Scientist: The target is a CBS domain-containing protein from Pseudonocardia: MPPMVESATPADPVKKIMAELVATVGYDESLRSVAQELVADEVGAVVVTSTGEPLGLISERDLVTVEATGGDLDTRQAADVMTTDLVTARREDSIESVGRLMLDAGVRHIVIKDGDDMVGLVSMRDVLAVLLEPPVSA

The starting binder is a nanobody, numbered sequentially along its chain: EVQLQASGGGLVQAGGSLRLSCAASRSSRTFIIMGWYRQAPGKQRELVASILISGRADYPDSVKGRFAISRDNAENTVYLQMNSLKPEDTAVYYCNTKAPFNLEFWGQGTQVTVSS

Predicted starting complex, target first:
Amino acid sequence: MPPMVESATPADPVKKIMAELVATVGYDESLRSVAQELVADEVGAVVVTSTGEPLGLISERDLVTVEATGGDLDTRQAADVMTTDLVTARREDSIESVGRLMLDAGVRHIVIKDGDDMVGLVSMRDVLAVLLEPPVSA
Amino acid sequence: EVQLQASGGGLVQAGGSLRLSCAASRSSRTFIIMGWYRQAPGKQRELVASILISGRADYPDSVKGRFAISRDNAENTVYLQMNSLKPEDTAVYYCNTKAPFNLEFWGQGTQVTVSS
């Protein structure tokens, strides 16, 4: 008997849709390397790390801001521009509540925590996919 | 629990130099920002120097050119070299560290007194 594939609903915990394997860059890598990683992995944000430990997040919007203010992608390091005051949620929070948090905070990505540890990342696209999915019988 | 051990303070004549150090003990945490703040009696605590894990440093105009911050990431230690000291630099100096996800730690402080 094949495994059942369950779709997520807005009331489900966000852990059901979060990405546990996230794109990463080292803190001392150039912003050009960050841009290359975003393109290669087809993602809107990367996690900045030191020896595997997550330190912060860089989004496509962050790179646009650097270019708009005259920054140089080749000379700036990931740690110099990463966001460290991240908007977070618990893995048991509902998908709908995470979506509301994104809107209220003006962010497109939410870091999912378990205690002090980052355990996943959710994008606005991930949430939108759930919210636009037709209900499977009420 | 992270404990920050600051040292190197003391009494020095105007124009002199001191070097402060601050080591984080009992922690394997990565500190994204390390820095020094100071507080003179009756005044608010103010930033003196900060340094990112990348080595990028920042200073207020009042100390720029006279103070130099550095860090040793392997030893989780931050240093402040203070040159051309003025009586106005007299304060308690506190080291500060920031780890991922808004974790912040403070040392107990070390007195720096600059006599004229």

All structures and effects on binding are a model's predictions, presumably reasonable but not measured.

What does Ile32Leu in the binder's CDR1 do together with Pro100Thr in CDR3?

Colleague: Predicted binding is far weaker. Both original residues rest against target Leu55, and Ile32 also meets target Met82 and Thr84. The mutant cannot be placed reliably. A changed shape or added polarity may disturb this largely hydrophobic patch, but neither replacement can be singled out.

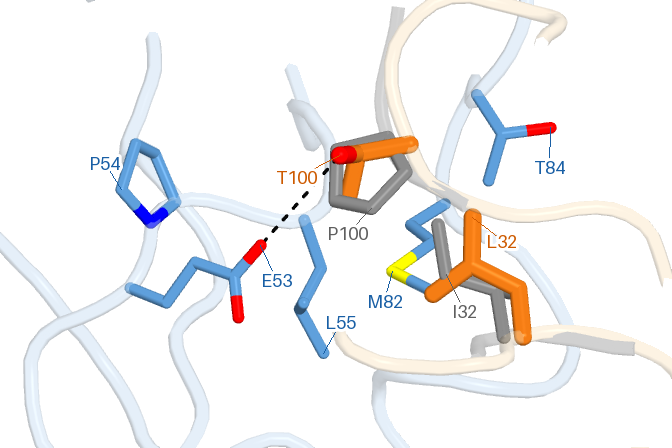
Ile32Leu and Pro100Thr, with old side chains gray, new ones orange, and target Glu53, Pro54, Leu55, Met82 and Thr84 blue. The close-ups each come from a single predicted structure, whose polar contacts are dashed; the text counts only contacts that most of the models share.

Scientist: What about Thr30Trp in CDR1 with Ser54Lys in CDR2?

Colleague: That scores far below the parent sequence. Thr30 hydrogen-bonds to target Glu53 and touches Leu55, while Ser54 hydrogen-bonds to target Asp80. Larger side chains may not fit, though there is no trustworthy pose to show it.

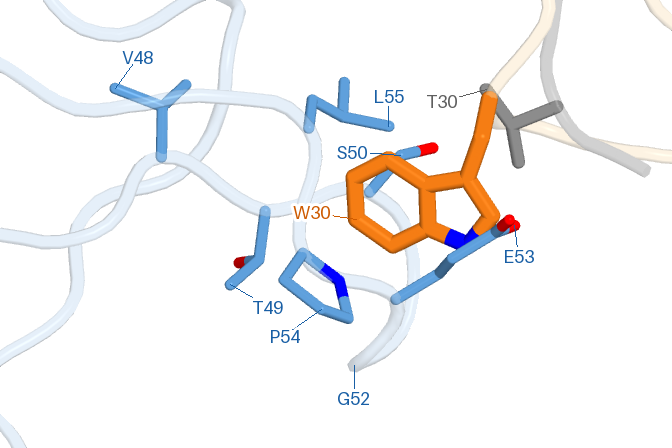
Thr30Trp laid onto the parent's pose, near target Ser50, Glu53 and Leu55.

Scientist: And Arg56His in CDR2?

Colleague: It is predicted to improve binding, and this mutant becomes the parent sequence. Arg56 sits near target Arg76, another positive charge, whereas the mostly neutral histidine just brushes target Asp80. The gain probably comes from relieving repulsion.

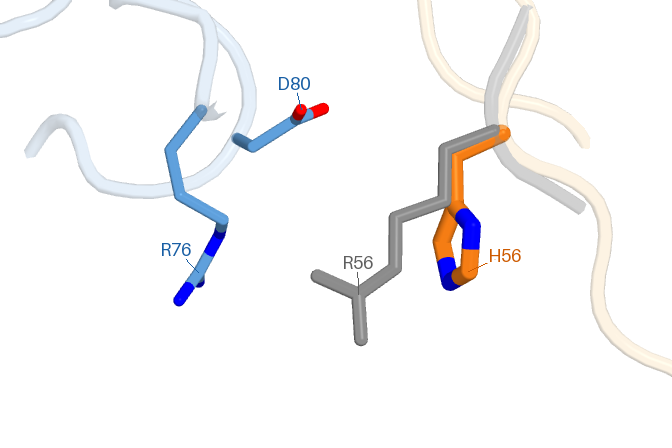
Arg56His with target Arg76 and Asp80.

Scientist: How does Ile32Tyr fare on that new parent?

Colleague: Predicted binding is weaker. Tyrosine keeps contact with target Met82 and Thr84 and hydrogen-bonds to the latter, but leaves Leu55. Binder Asn102 also loses its hydrogen bond to target Asp85. These losses seem to outweigh the gains, which include a salt bridge from binder Arg29 to target Asp116.

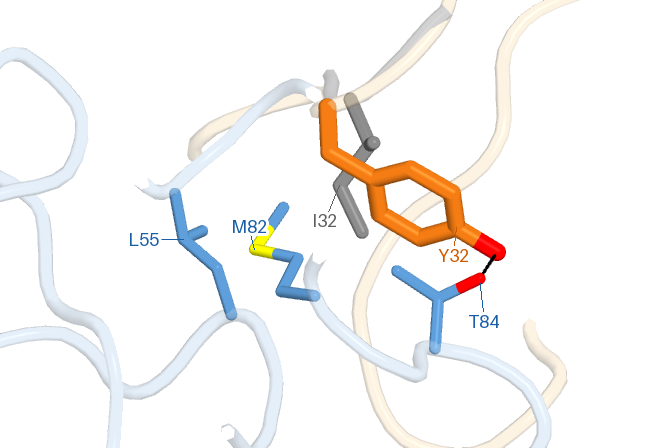
Ile32Tyr with target Leu55, Met82 and Thr84.

Scientist: What happens with Thr30Pro and Ser54Thr?

Colleague: The pair is predicted to impair binding severely, leaving no dependable pose. Proline lacks the hydroxyl and backbone NH that Thr30 can offer target Glu53, and threonine adds a methyl beside target Asp80. Either could be responsible.

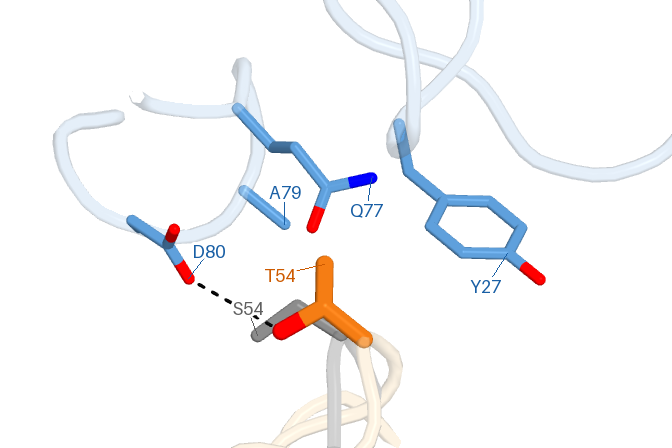
Ser54Thr with target Tyr27, Gln77, Ala79 and Asp80.

Scientist: And Ser54Ala alone?

Colleague: It scores far below the parent sequence, with no convincing placement. Alanine removes only the hydroxyl, so serine's hydrogen bond to target Asp80 looks like an anchor.

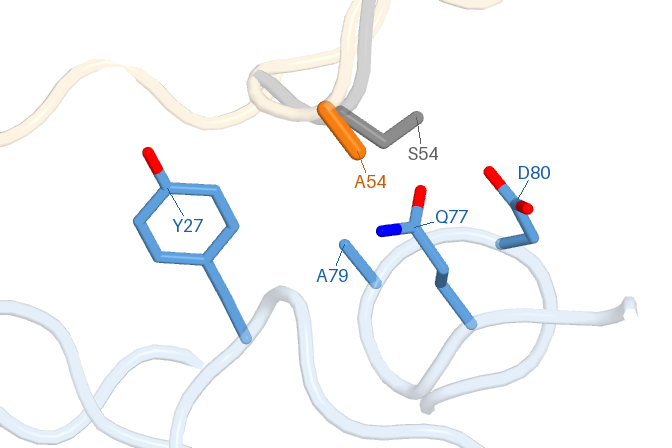
Ser54Ala with target Tyr27, Gln77, Ala79 and Asp80.

Scientist: What about Leu52Ile in CDR2 with Phe101Ala in CDR3?

Colleague: Predicted binding is about the same, so the parent sequence stays. Leu52 grazes target Ala79 and Asp80, while isoleucine sits more firmly against Asp80. Ala101 gives up the ring's contacts with target Leu86, Thr88 and Val111, but still touches Lys113 and adds a backbone hydrogen bond to it. New salt bridges, from binder Arg29 and Lys98 to target Asp117 and Asp85 respectively, may compensate.

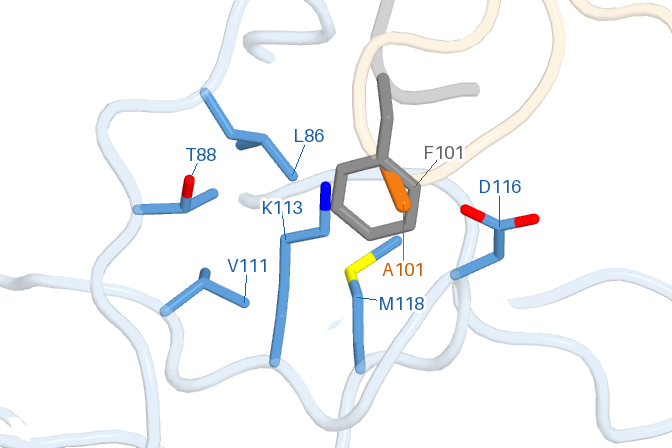
Phe101Ala with target Leu86, Thr88, Val111 and Lys113.

Scientist: How does Ser54Phe compare?

Colleague: Predicted binding is much weaker, and the complex is uncertain. Phenylalanine's ring cannot replace the hydrogen bond to target Asp80. Bulk may hurt too, but alanine suggests that losing the hydroxyl is enough.

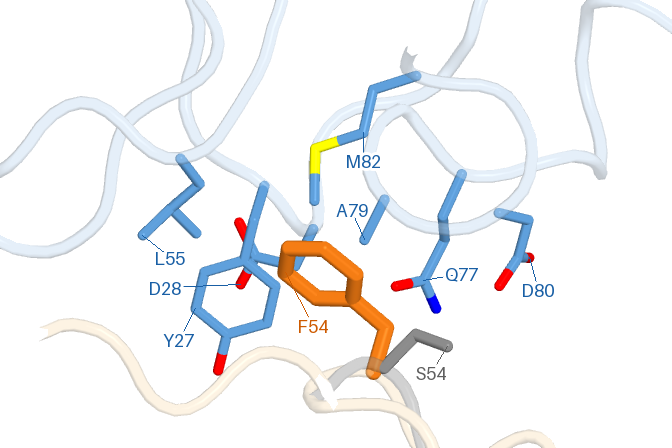
Ser54Phe laid onto the parent's pose, near target Tyr27, Ala79, Asp80 and Met82.

Scientist: And Ser54Met with Phe101Gln?

Colleague: This mutant scores far below the parent sequence and has no reliable pose. It removes both the hydroxyl facing target Asp80 and the ring against target Leu86 and Val111. The single replacements at binder position 54 make methionine the likelier cause, though glutamine may contribute.

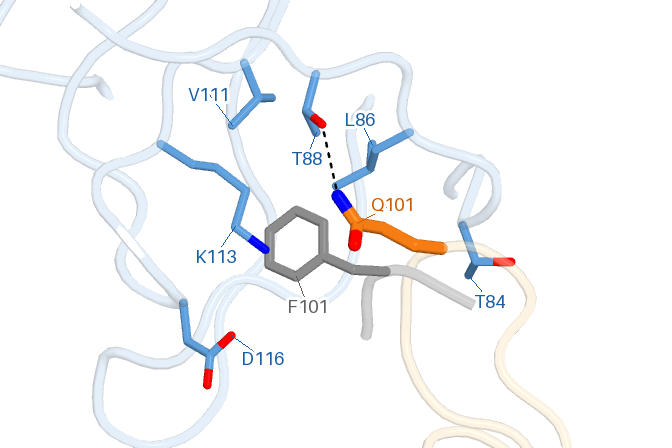
Phe101Gln with target Leu86, Thr88, Val111 and Lys113.

Scientist: What do Ser28Lys in CDR1 and Ala99Arg in CDR3 do?

Colleague: Predicted binding is stronger, and both join the parent sequence. Ala99 has no consistent contact, but arginine forms a salt bridge with target Glu53 and hydrogen-bonds to the backbone of target Asp116. Binder residue 28 only skims Glu53, before and after. Binder Arg29 also gains salt bridges to target Glu53 and Asp117, and Phe101 a backbone hydrogen bond with target Thr84. Positive charge seems to suit this acidic surface, although neither replacement is tested alone.

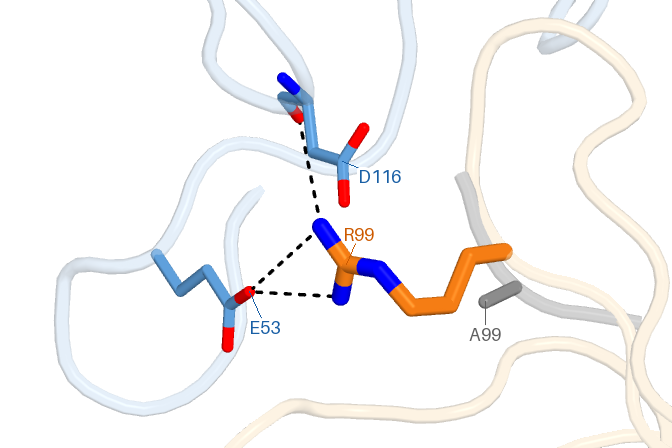
Ala99Arg with target Glu53 and Asp116.

Scientist: What about Ile32Trp?

Colleague: It is predicted to impair binding greatly. Isoleucine fits against target Leu55, Met82 and Thr84. The larger indole may be hard to accommodate in this parent sequence, but its placement is too uncertain to tell.

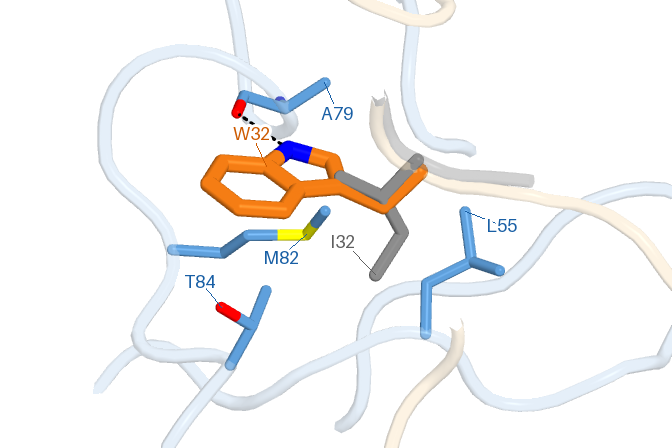
Ile32Trp with target Leu55, Ala79, Met82 and Thr84.

Scientist: And Asn102Ile with Leu103Ala, both in CDR3?

Colleague: Together they score far below the parent sequence, without a credible pose. Asn102 lies against target Asp85, and Leu103 against target Asp116. The cause could be a greasy side chain beside a carboxylate, the loss of leucine's packing, or both.

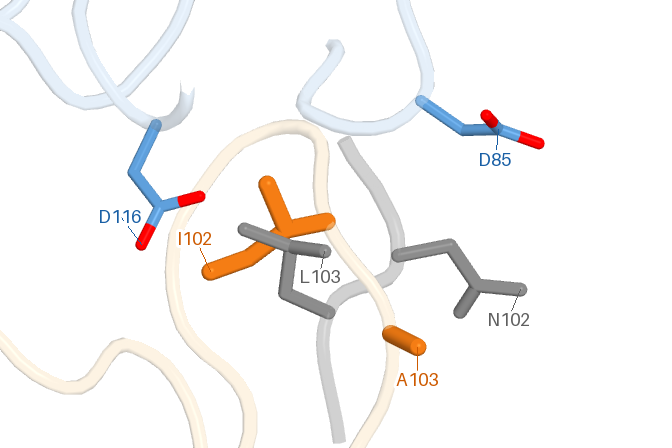
Asn102Ile and Leu103Ala laid onto the parent's pose, near target Asp85 and Asp116.

Scientist: How does Ile32Trp fare with Pro100Leu?

Colleague: The mutant scores above the parent sequence and takes its place. Trp32 keeps target Met82 and Thr84 but leaves Leu55, which binder Ile53 now reaches. Pro100 touches target Leu55 and Met118, whereas leucine covers Pro54 and Leu55. Binder Phe101 loses its backbone bond to Thr84. Since Ile32Trp alone scores so poorly, Pro100Leu makes the difference here, perhaps by letting the loop adjust around the indole. Its effect without tryptophan is unknown.

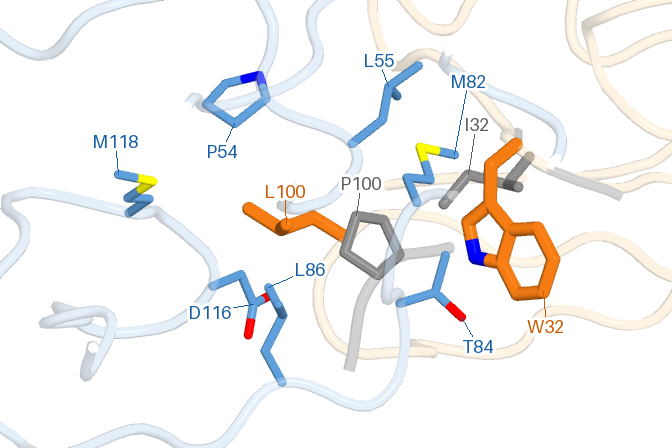
Pro100Leu and Ile32Trp with target Pro54, Leu55, Met82, Thr84 and Met118.

Scientist: What does Leu52Phe do?

Colleague: Predicted binding is weaker. Leucine hardly reaches target Asp80, while phenylalanine presses against it. The ring may crowd the carboxylate that binder Ser54 uses.

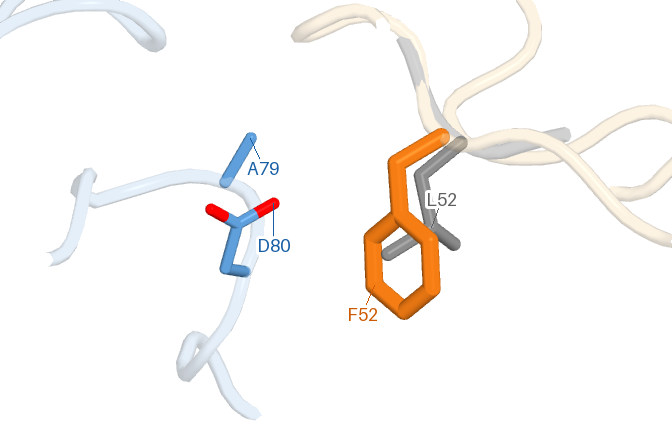
Leu52Phe with target Ala79 and Asp80.

Scientist: And Leu52Val?

Colleague: It scores about level with the parent sequence, so leucine stays. Valine trades a glancing contact with target Asp80 for packing against Ala79, apparently an even exchange.

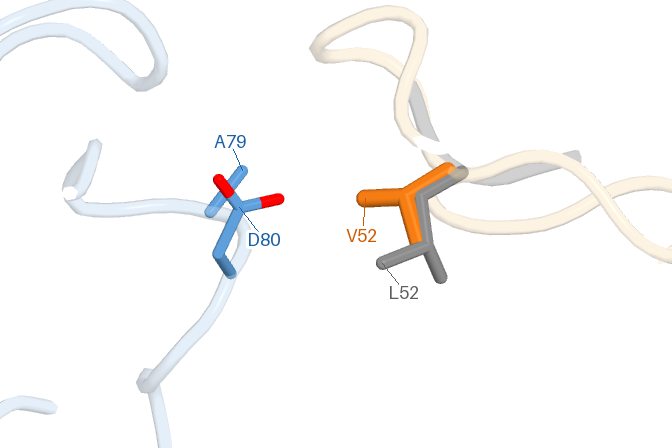
Leu52Val with target Ala79 and Asp80.

Scientist: Which design is best overall?

Colleague: The one carrying Ser28Lys, Ile32Trp, Arg56His, Ala99Arg and Pro100Leu. Its predicted binding is far stronger than the starting binder's, with moderate confidence in the modelled interface. Its sequence is: EVQLQASGGGLVQAGGSLRLSCAASRSKRTFWIMGWYRQAPGKQRELVASILISGHADYPDSVKGRFAISRDNAENTVYLQMNSLKPEDTAVYYCNTKRLFNLEFWGQGTQVTVSS

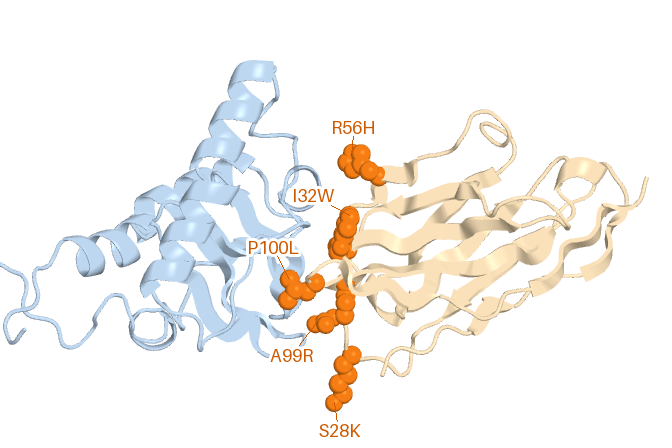
The final complex, with the target pale blue, the binder pale orange and side chains that differ from the start as orange spheres.

Scientist: What does this target want from a binder?

Colleague: The predictions favor serine at binder position 54, hydrogen-bonded to target Asp80. They also favor hydrophobic cover over target Pro54, Leu55 and Met82, supplied by binder Trp32, Ile53 and Leu100, with positions 32 and 100 chosen together. Around target Glu53, Asp116 and Asp117 they favor positive charge, as in binder Arg29 and Arg99.

Binder Thr30, Asn102 and Leu103 are prudent to keep, though none is changed alone. Phe101 packs broadly, yet alanine is tolerated there alongside Leu52Ile, and position 52 accepts branched aliphatic side chains.

The predictions argue against replacing binder Ser54, putting positive charge near target Arg76, and using phenylalanine at binder position 52 or an aromatic residue at 32 while Pro100 remains.